# A nanobody against the strands of an HMA domain

A methionine sits on a strand of the target, an HMA domain-containing protein from Mycoplasmatota, offering a flexible, nonpolar side chain in a site that also holds a tyrosine and several acidic residues. The binder is a 113-residue nanobody. All structures and binding outcomes here are computational predictions, and none has been measured.

Target sequence: MPVMYVSLKGLMHCTSCMTTIENALYSAGATHFDYDLGNKMGKIVFDDKNTNEIKLVDAVKHLGYDLDVLEMDEETE

Starting nanobody: QVQLQESGGGLVQAGGSLRLSCAASGNISRPPLIGWYRQAPGKEREFVAAISRLGKEKYADSVKGRFTISRDNAKNTVYLQMNSLKPEDTAVYYCASPFRDYWGQGTQVTVSS

Computed backbone of the complex, before any changes:
Amino acid sequence: MPVMYVSLKGLMHCTSCMTTIENALYSAGATHFDYDLGNKMGKIVFDDKNTNEIKLVDAVKHLGYDLDVLEMDEETE
Amino acid sequence: QVQLQESGGGLVQAGGSLRLSCAASGNISRPPLIGWYRQAPGKEREFVAAISRLGKEKYADSVKGRFTISRDNAKNTVYLQMNSLKPEDTAVYYCASPFRDYWGQGTQVTVSS
Repeated sequence: MPVMYVSLKGLMHCTSCMTTIENALYSAGATHFDYDLGNKMGKIVFDDKNTNEIKLVDAVKHLGYDLDVLEMDEETE
Repeated sequence: QVQLQESGGGLVQAGGSLRLSCAASGNISRPPLIGWYRQAPGKEREFVAAISRLGKEKYADSVKGRFTISRDNAKNTVYLQMNSLKPEDTAVYYCASPFRDYWGQGTQVTVSS
């Protein structure tokens, strides 16, 4: 499954902000989201049959947060 | 499996420079993001810098302009060039891959005034 590693860019980073981002990613078709507020990075796993990197980035951007893609990779289930 | 080994730590005077190395070994079919973290006595471990496979860099605000991360893919080695060192940079420095549960043993950096 595709894996998207991102830099979490945006205005404020707080617990409620990350919950909002997480919900938007799952609603846009992510199957897994892991993040680290210390380095402001995220790992997003998704099925490319159901969504893509553009849809996932756009879903978060509409909330006022930018995902800057650092690297794309693949994980086996 | 992937193994990470830090080196290059030592004692240096304030204003000085050090270069840390993180050598990656083992079966590496797709080397991931590599980051540097540090932990001072009595403090939590904090992020310092990271570099992606394609050379995209990320820095903590506290080190921007002083530290430079770089990567030699032929040697599977990531470097942290630390310039203009301050006593508050004193810590054990670790390399790790973000989102992978692996940490080296660390290398001590001590900056004296």

Numbering runs sequentially along each chain, without an antibody numbering scheme. That methionine is target M41, and the binder initially meets it with F47, K58, P98 and F99. Each round mutates the current lead, the best design so far, and is compared with it.

## The acidic edge and target Y5

What does R30N+K56F do in the first round? The predicted effect is negative. In CDR1, R30 forms a salt bridge with target D73. In CDR2, K56 pairs with target D68, hydrogen-bonds to the backbone of V69 and lies against L70. Neither replacement carries a charge, so losing both bridges together may be the cost, but the variant cannot be placed reliably enough to tell. The starting design remains the current lead.

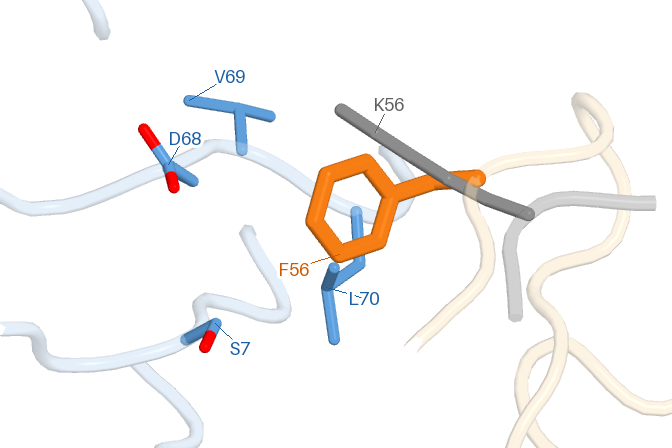
K56F near target S7, D68, V69 and L70, with the old side chain in gray, the new one in orange and target residues in blue. Each close-up shows one of several predicted models, with close polar atoms joined by dashes; the discussion ignores those that don't recur across predictions.

How does L33Y+P98I fare? Its predicted effect is strongly negative. L33 in CDR1 rests on target Y5, and P98 in CDR3 on target M41. Tyrosine could crowd a space that suits leucine, while isoleucine frees a backbone that proline restrains. With no dependable model of the complex, neither can be singled out, and both are dropped.

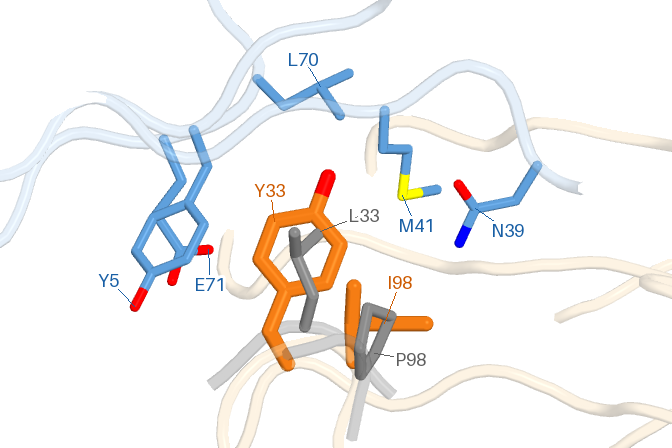
L33Y+P98I laid onto the earlier pose, near target Y5, M41 and L70.

## The surface around target M41 and its borders

What happens with A50K+F99Q? The predicted effect is negative by a wide margin. F99 in CDR3 spreads its ring across target Y5, D34, Y35, D36, M41, G42 and K43, whereas A50 in CDR2 only grazes M41. Glutamine gives up that broad nonpolar face, and lysine brings a long, charged chain close to the methionine. Either could explain why no clear binding arrangement emerges.

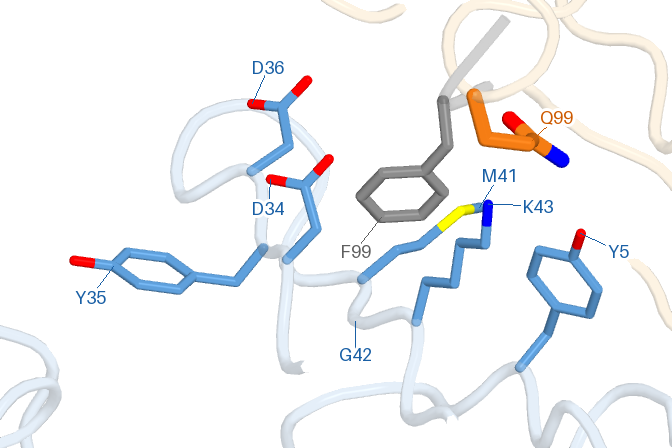
F99Q laid onto the earlier pose, with target Y5, D34 to D36 and M41 to K43.

And R53Y+K58T+F99L? Again the predicted effect is large and negative. In CDR2, R53 lies against target E71 and shares a backbone hydrogen bond with it, while K58 hydrogen-bonds to target S7 and touches K40 and M41. Leucine keeps position 99 hydrophobic but lacks the flat ring. The new pose is uncertain, and the three mutations cannot be separated.

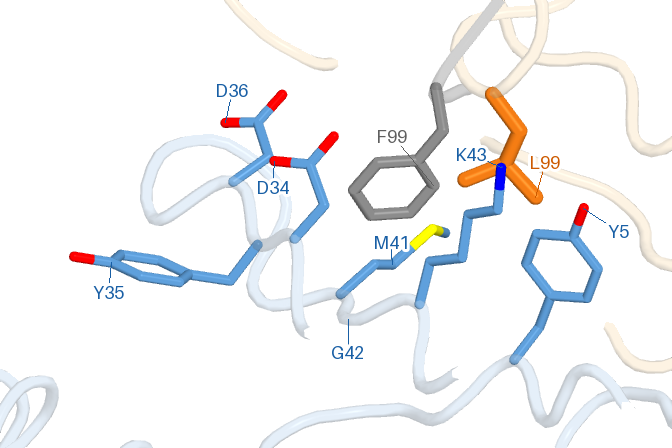
F99L laid onto the earlier pose, among target Y5, D34, D36 and M41.

What comes of S52A+F99L? The predicted effect is sharply negative, with no trustworthy pose. S52 in CDR2 only brushes target L70 and E71, and alanine merely removes its hydroxyl. Such a small partner change points toward loss of the F99 ring as the main cause, though a role for the serine is not excluded.

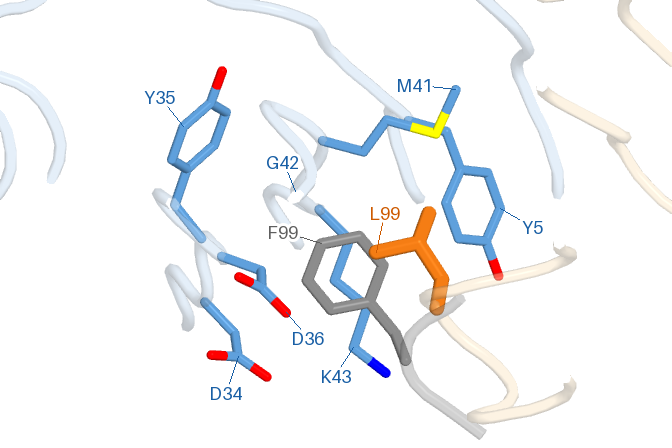
F99L beside target Y5, Y35, M41 and K43.

Where does R30Q+L33R leave the design? Far behind the current lead: the predicted effect is negative. Glutamine cannot reproduce the salt bridge from R30 to target D73, and arginine puts a charge where L33 meets target Y5. The complex is not modelled with confidence, but L33R joins L33Y in suggesting that this spot suits a compact nonpolar side chain.

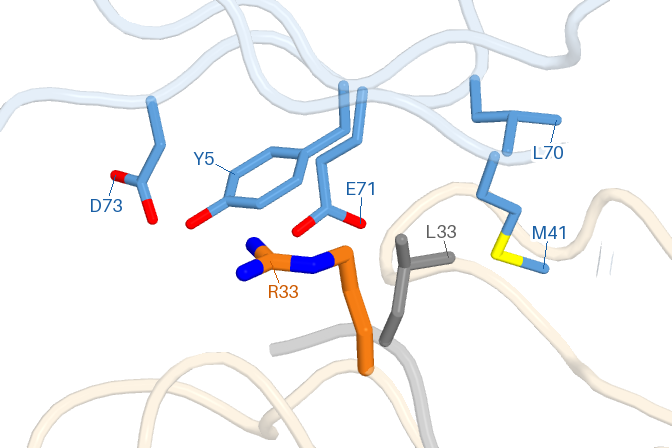
L33R laid onto the earlier pose, near target Y5, L70, E71 and D73.

How about R30P+K56L+F99I? This round has a heavily negative predicted effect. It removes the charges that pair with target D73 and D68, constrains CDR1 with a proline and replaces the ring over target M41 with a branched chain. Several contacts are at stake at once, and the prediction settles on no position for the binder.

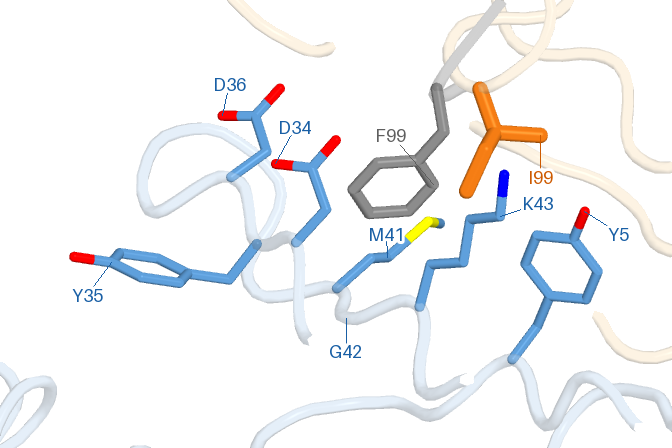
F99I laid onto the earlier pose, facing target Y5, D34, D36 and M41.

What is the result of S52L+F99L? A steeply negative predicted effect, without a reliable pose. Leucine at 52 could in principle extend the serine's faint contact with target L70, but any such gain fails to show alongside the smaller side chain at 99.

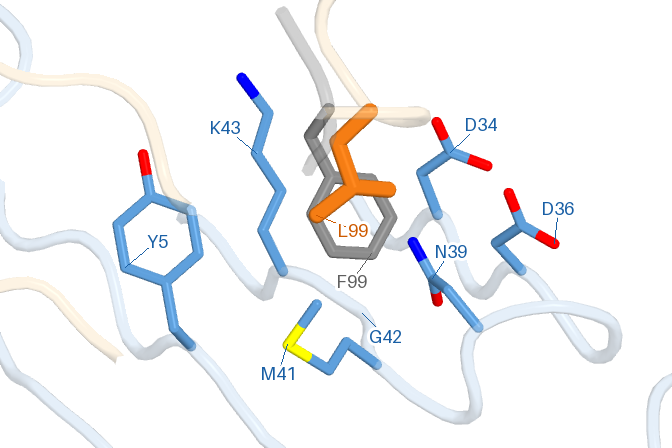
F99L with target Y5, D34, D36, N39 and M41.

How does R30E+K58N+F99M compare? The predicted effect is strongly negative. Glutamate at 30 would be expected to repel target D73, and asparagine may fall short of the reach K58 has toward target S7. Methionine at 99 is nonpolar but narrower and more flexible than phenylalanine. These remain inferences, since the variant's placement is unclear.

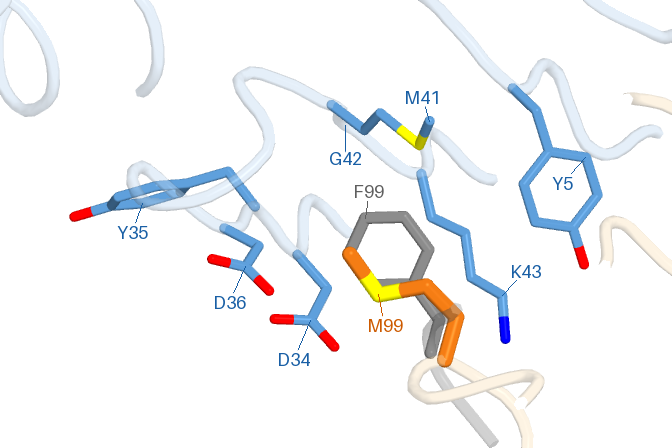
F99M laid onto the earlier pose, near target Y5, Y35, M41 and G42.

What follows from R53S+F99L? The predicted effect is negative and large. Serine could retain a backbone hydrogen bond to target E71, but it has little side chain to lay against that residue. No convincing complex results, just as with the other F99L combinations.

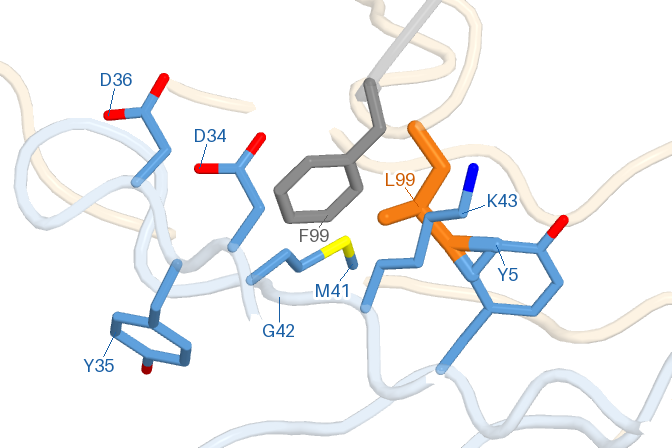
F99L next to target Y5, D34 to D36 and M41.

What about P31F+P32N+F99M? Here too the predicted effect is deeply negative. The two CDR1 prolines make only glancing contact with target E71, though they may help shape the loop. They disappear together with the ring over target M41, and the unresolved pose cannot show which loss matters more.

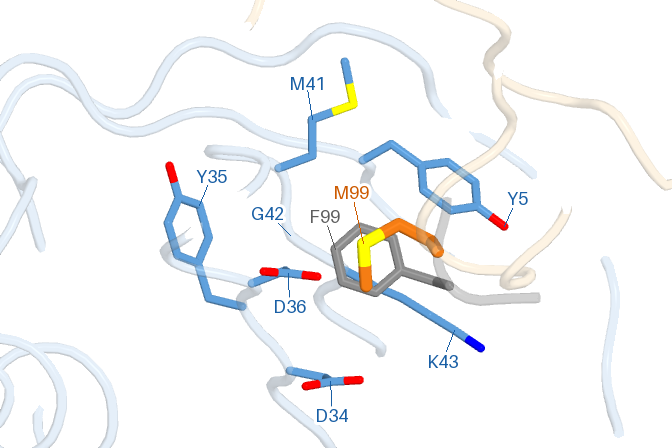
F99M among target Y5, D34, M41 and K43.

How does S52F+F99L turn out? The predicted effect is severely negative, and the binder's position is again in doubt. A ring at 52 may be too bulky beside target L70 and E71, and it would lie away from the patch that F99 covers. Small and large replacements at 52 have now fared alike when paired with F99L.

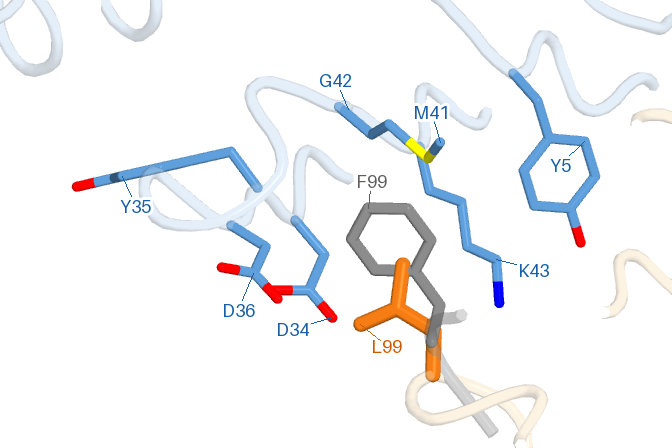
F99L laid onto the earlier pose, with target Y5, Y35, D36 and M41.

What does A50L+K58F+F99E bring? A large negative predicted effect, with no credible pose. Positions 50 and 58 add nonpolar bulk near target M41, and K58 loses its means of hydrogen-bonding to target S7. Glutamate at 99 would also put a negative charge beside target D34 and D36, a plausible source of repulsion.

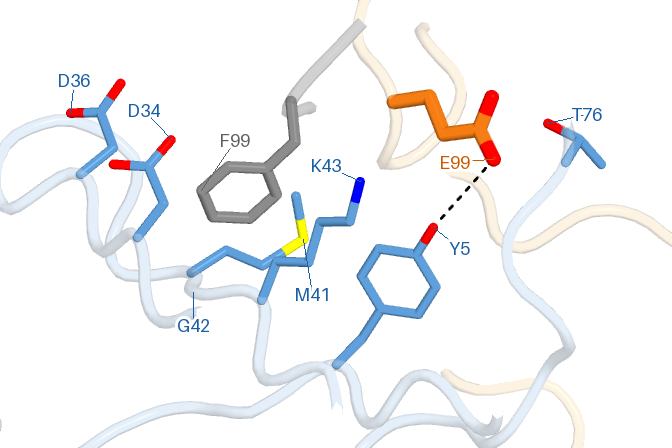
F99E near target Y5, D34, D36, M41 and K43.

And S52Y+F99I? The predicted effect is far into the negative. Tyrosine is much larger than the serine skimming target L70 and E71, and isoleucine probably covers less of the Y5 and M41 surface than the ring does. The model offers no firm arrangement, and the starting design is still the current lead.

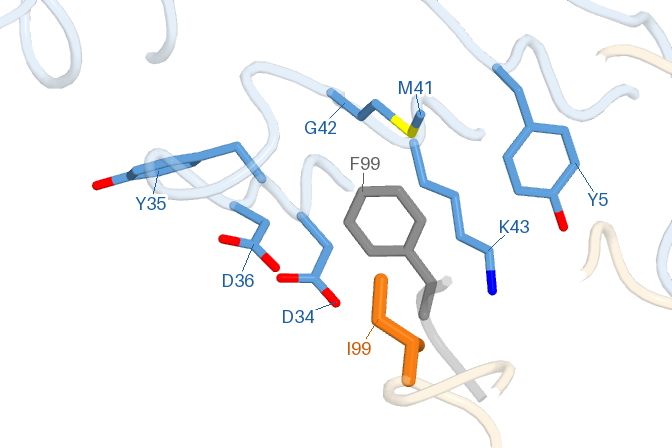
F99I laid onto the earlier pose, beside target Y5, D34, M41 and G42.

## The strand around target L70 and the neighbouring loops

What does L54R+K56I+P98I do? The predicted effect is positive, and this becomes the current lead. In CDR2, L54 has no lasting target contact, but R54 hydrogen-bonds to the backbone of target V69 and L70, shares a backbone hydrogen bond with E71 and lies against it. Arginine's reach and multiple donors suit exposed backbone oxygens.

I56 gives up the lysine's bonds to target D68 and V69 while staying on L70, so that salt bridge is dispensable in this combination. I98 keeps the contact with target M41, which suggests that L33Y was the larger problem in the second round. Binder P32 also settles against target Y5, E71 and D73. The new R54 bonds are an attractive explanation, but no mutation is tested alone.

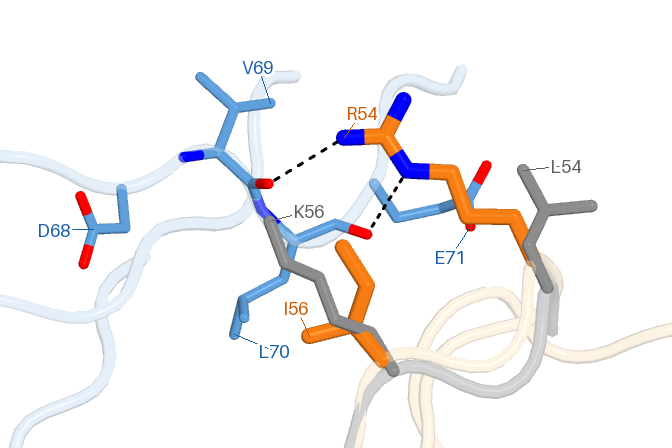
K56I and L54R along target D68, V69, L70 and E71.

How does K58V+R100S fare against that design? Its predicted effect is positive, so both mutations are carried forward. Position 58 trades contacts with target S7, K40 and M41 for nonpolar contact with L70, joining I56 there. In CDR3, R100 has a salt bridge to target D73 that S100 does not replace. Better packing around L70, or removing a positive charge near target K40, may outweigh the lost polar bonds, though the two mutations share the credit.

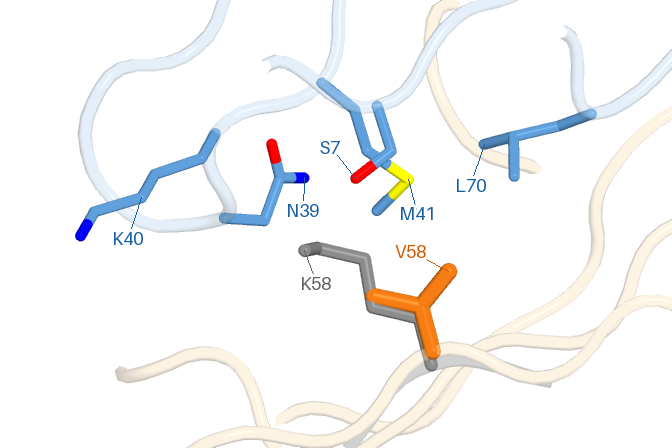
K58V with target S7, N39, K40, M41 and L70.

What happens with R54Y+F99R? The predicted effect is strongly negative, and the current lead stays. Tyrosine is unlikely to reproduce the hydrogen bonds from R54 to the backbone of target V69 and L70. Arginine at 99 might seem suited to target D34 and D36, but it sacrifices the ring and brings a like charge toward target K43. The variant has no dependable pose.

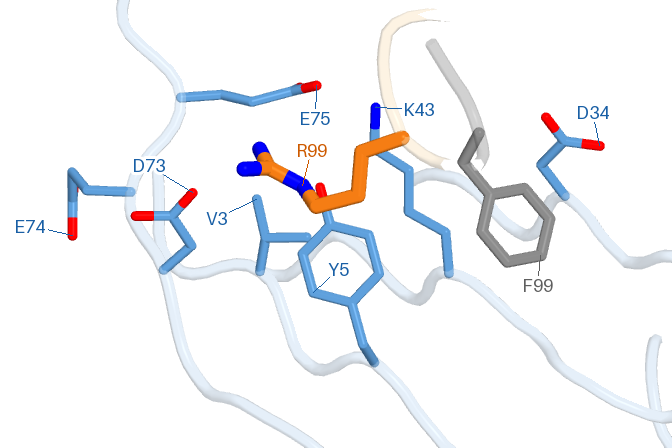
F99R laid onto the earlier pose, near target Y5, D34, K43 and D73.

What is the outcome of I28L+P31L? The predicted effect is positive, and the variant becomes the current lead. Neither CDR1 position holds a consistent target contact before or after, so contacts do not explain the gain. A change in the loop's shape or flexibility is possible.

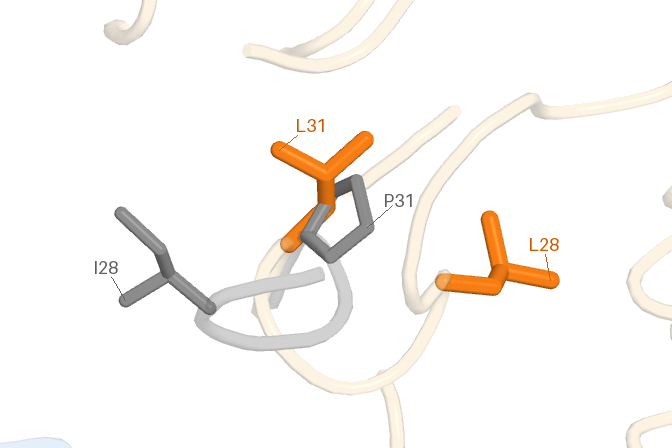
I28L+P31L with the old binder laid onto the new pose and no target residue close enough to be drawn.

## What this target wants

The best design overall carries I28L+P31L+L54R+K56I+K58V+P98I+R100S. It is predicted to be far better than the start, and its interface is modelled with confidence.

Final nanobody: QVQLQESGGGLVQAGGSLRLSCAASGNLSRLPLIGWYRQAPGKEREFVAAISRRGIEVYADSVKGRFTISRDNAKNTVYLQMNSLKPEDTAVYYCASIFSDYWGQGTQVTVSS

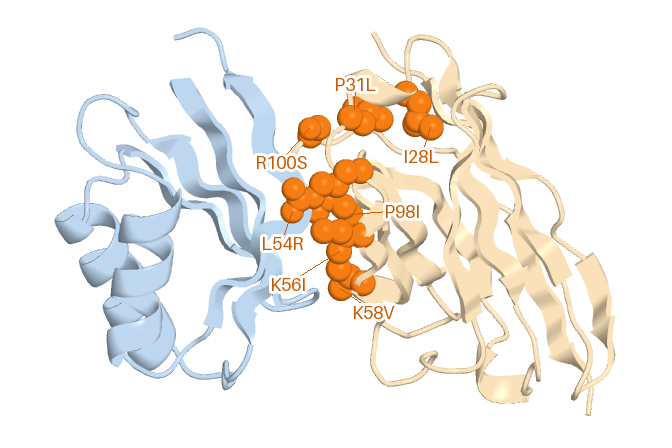
The whole final complex, with the target in pale blue, the binder in pale orange and side chains that differ from the start as orange spheres.

The predictions favor keeping the ring of F99 across target Y5, D34 to D36 and M41 to K43. Every variant replacing it fares far worse, whether the substitute is aliphatic, polar or charged, although each carries other mutations and no other aromatic is tried. Nearby, binder I98 and framework F47 cover target M41, while F47 and a hydrogen bond from framework Y37 engage target N39.

Around target L70, the predictions favor compact nonpolar side chains at binder L33, I56 and V58, with L33 and P32 also resting on target Y5. Along the rest of that strand they favor polar partners. Binder S52 hydrogen-bonds to the backbone of target L70, and R54 to that of V69 and L70. Binder R53 forms salt bridges with target E71 and D73 and a hydrogen bond to the backbone of M72.

The predictions argue against removing the ring at 99 and, more tentatively, against bulk or charge at 33. They do not call for preserving every salt bridge, since those from binder K56 and R100 are both given up on the way to the best design.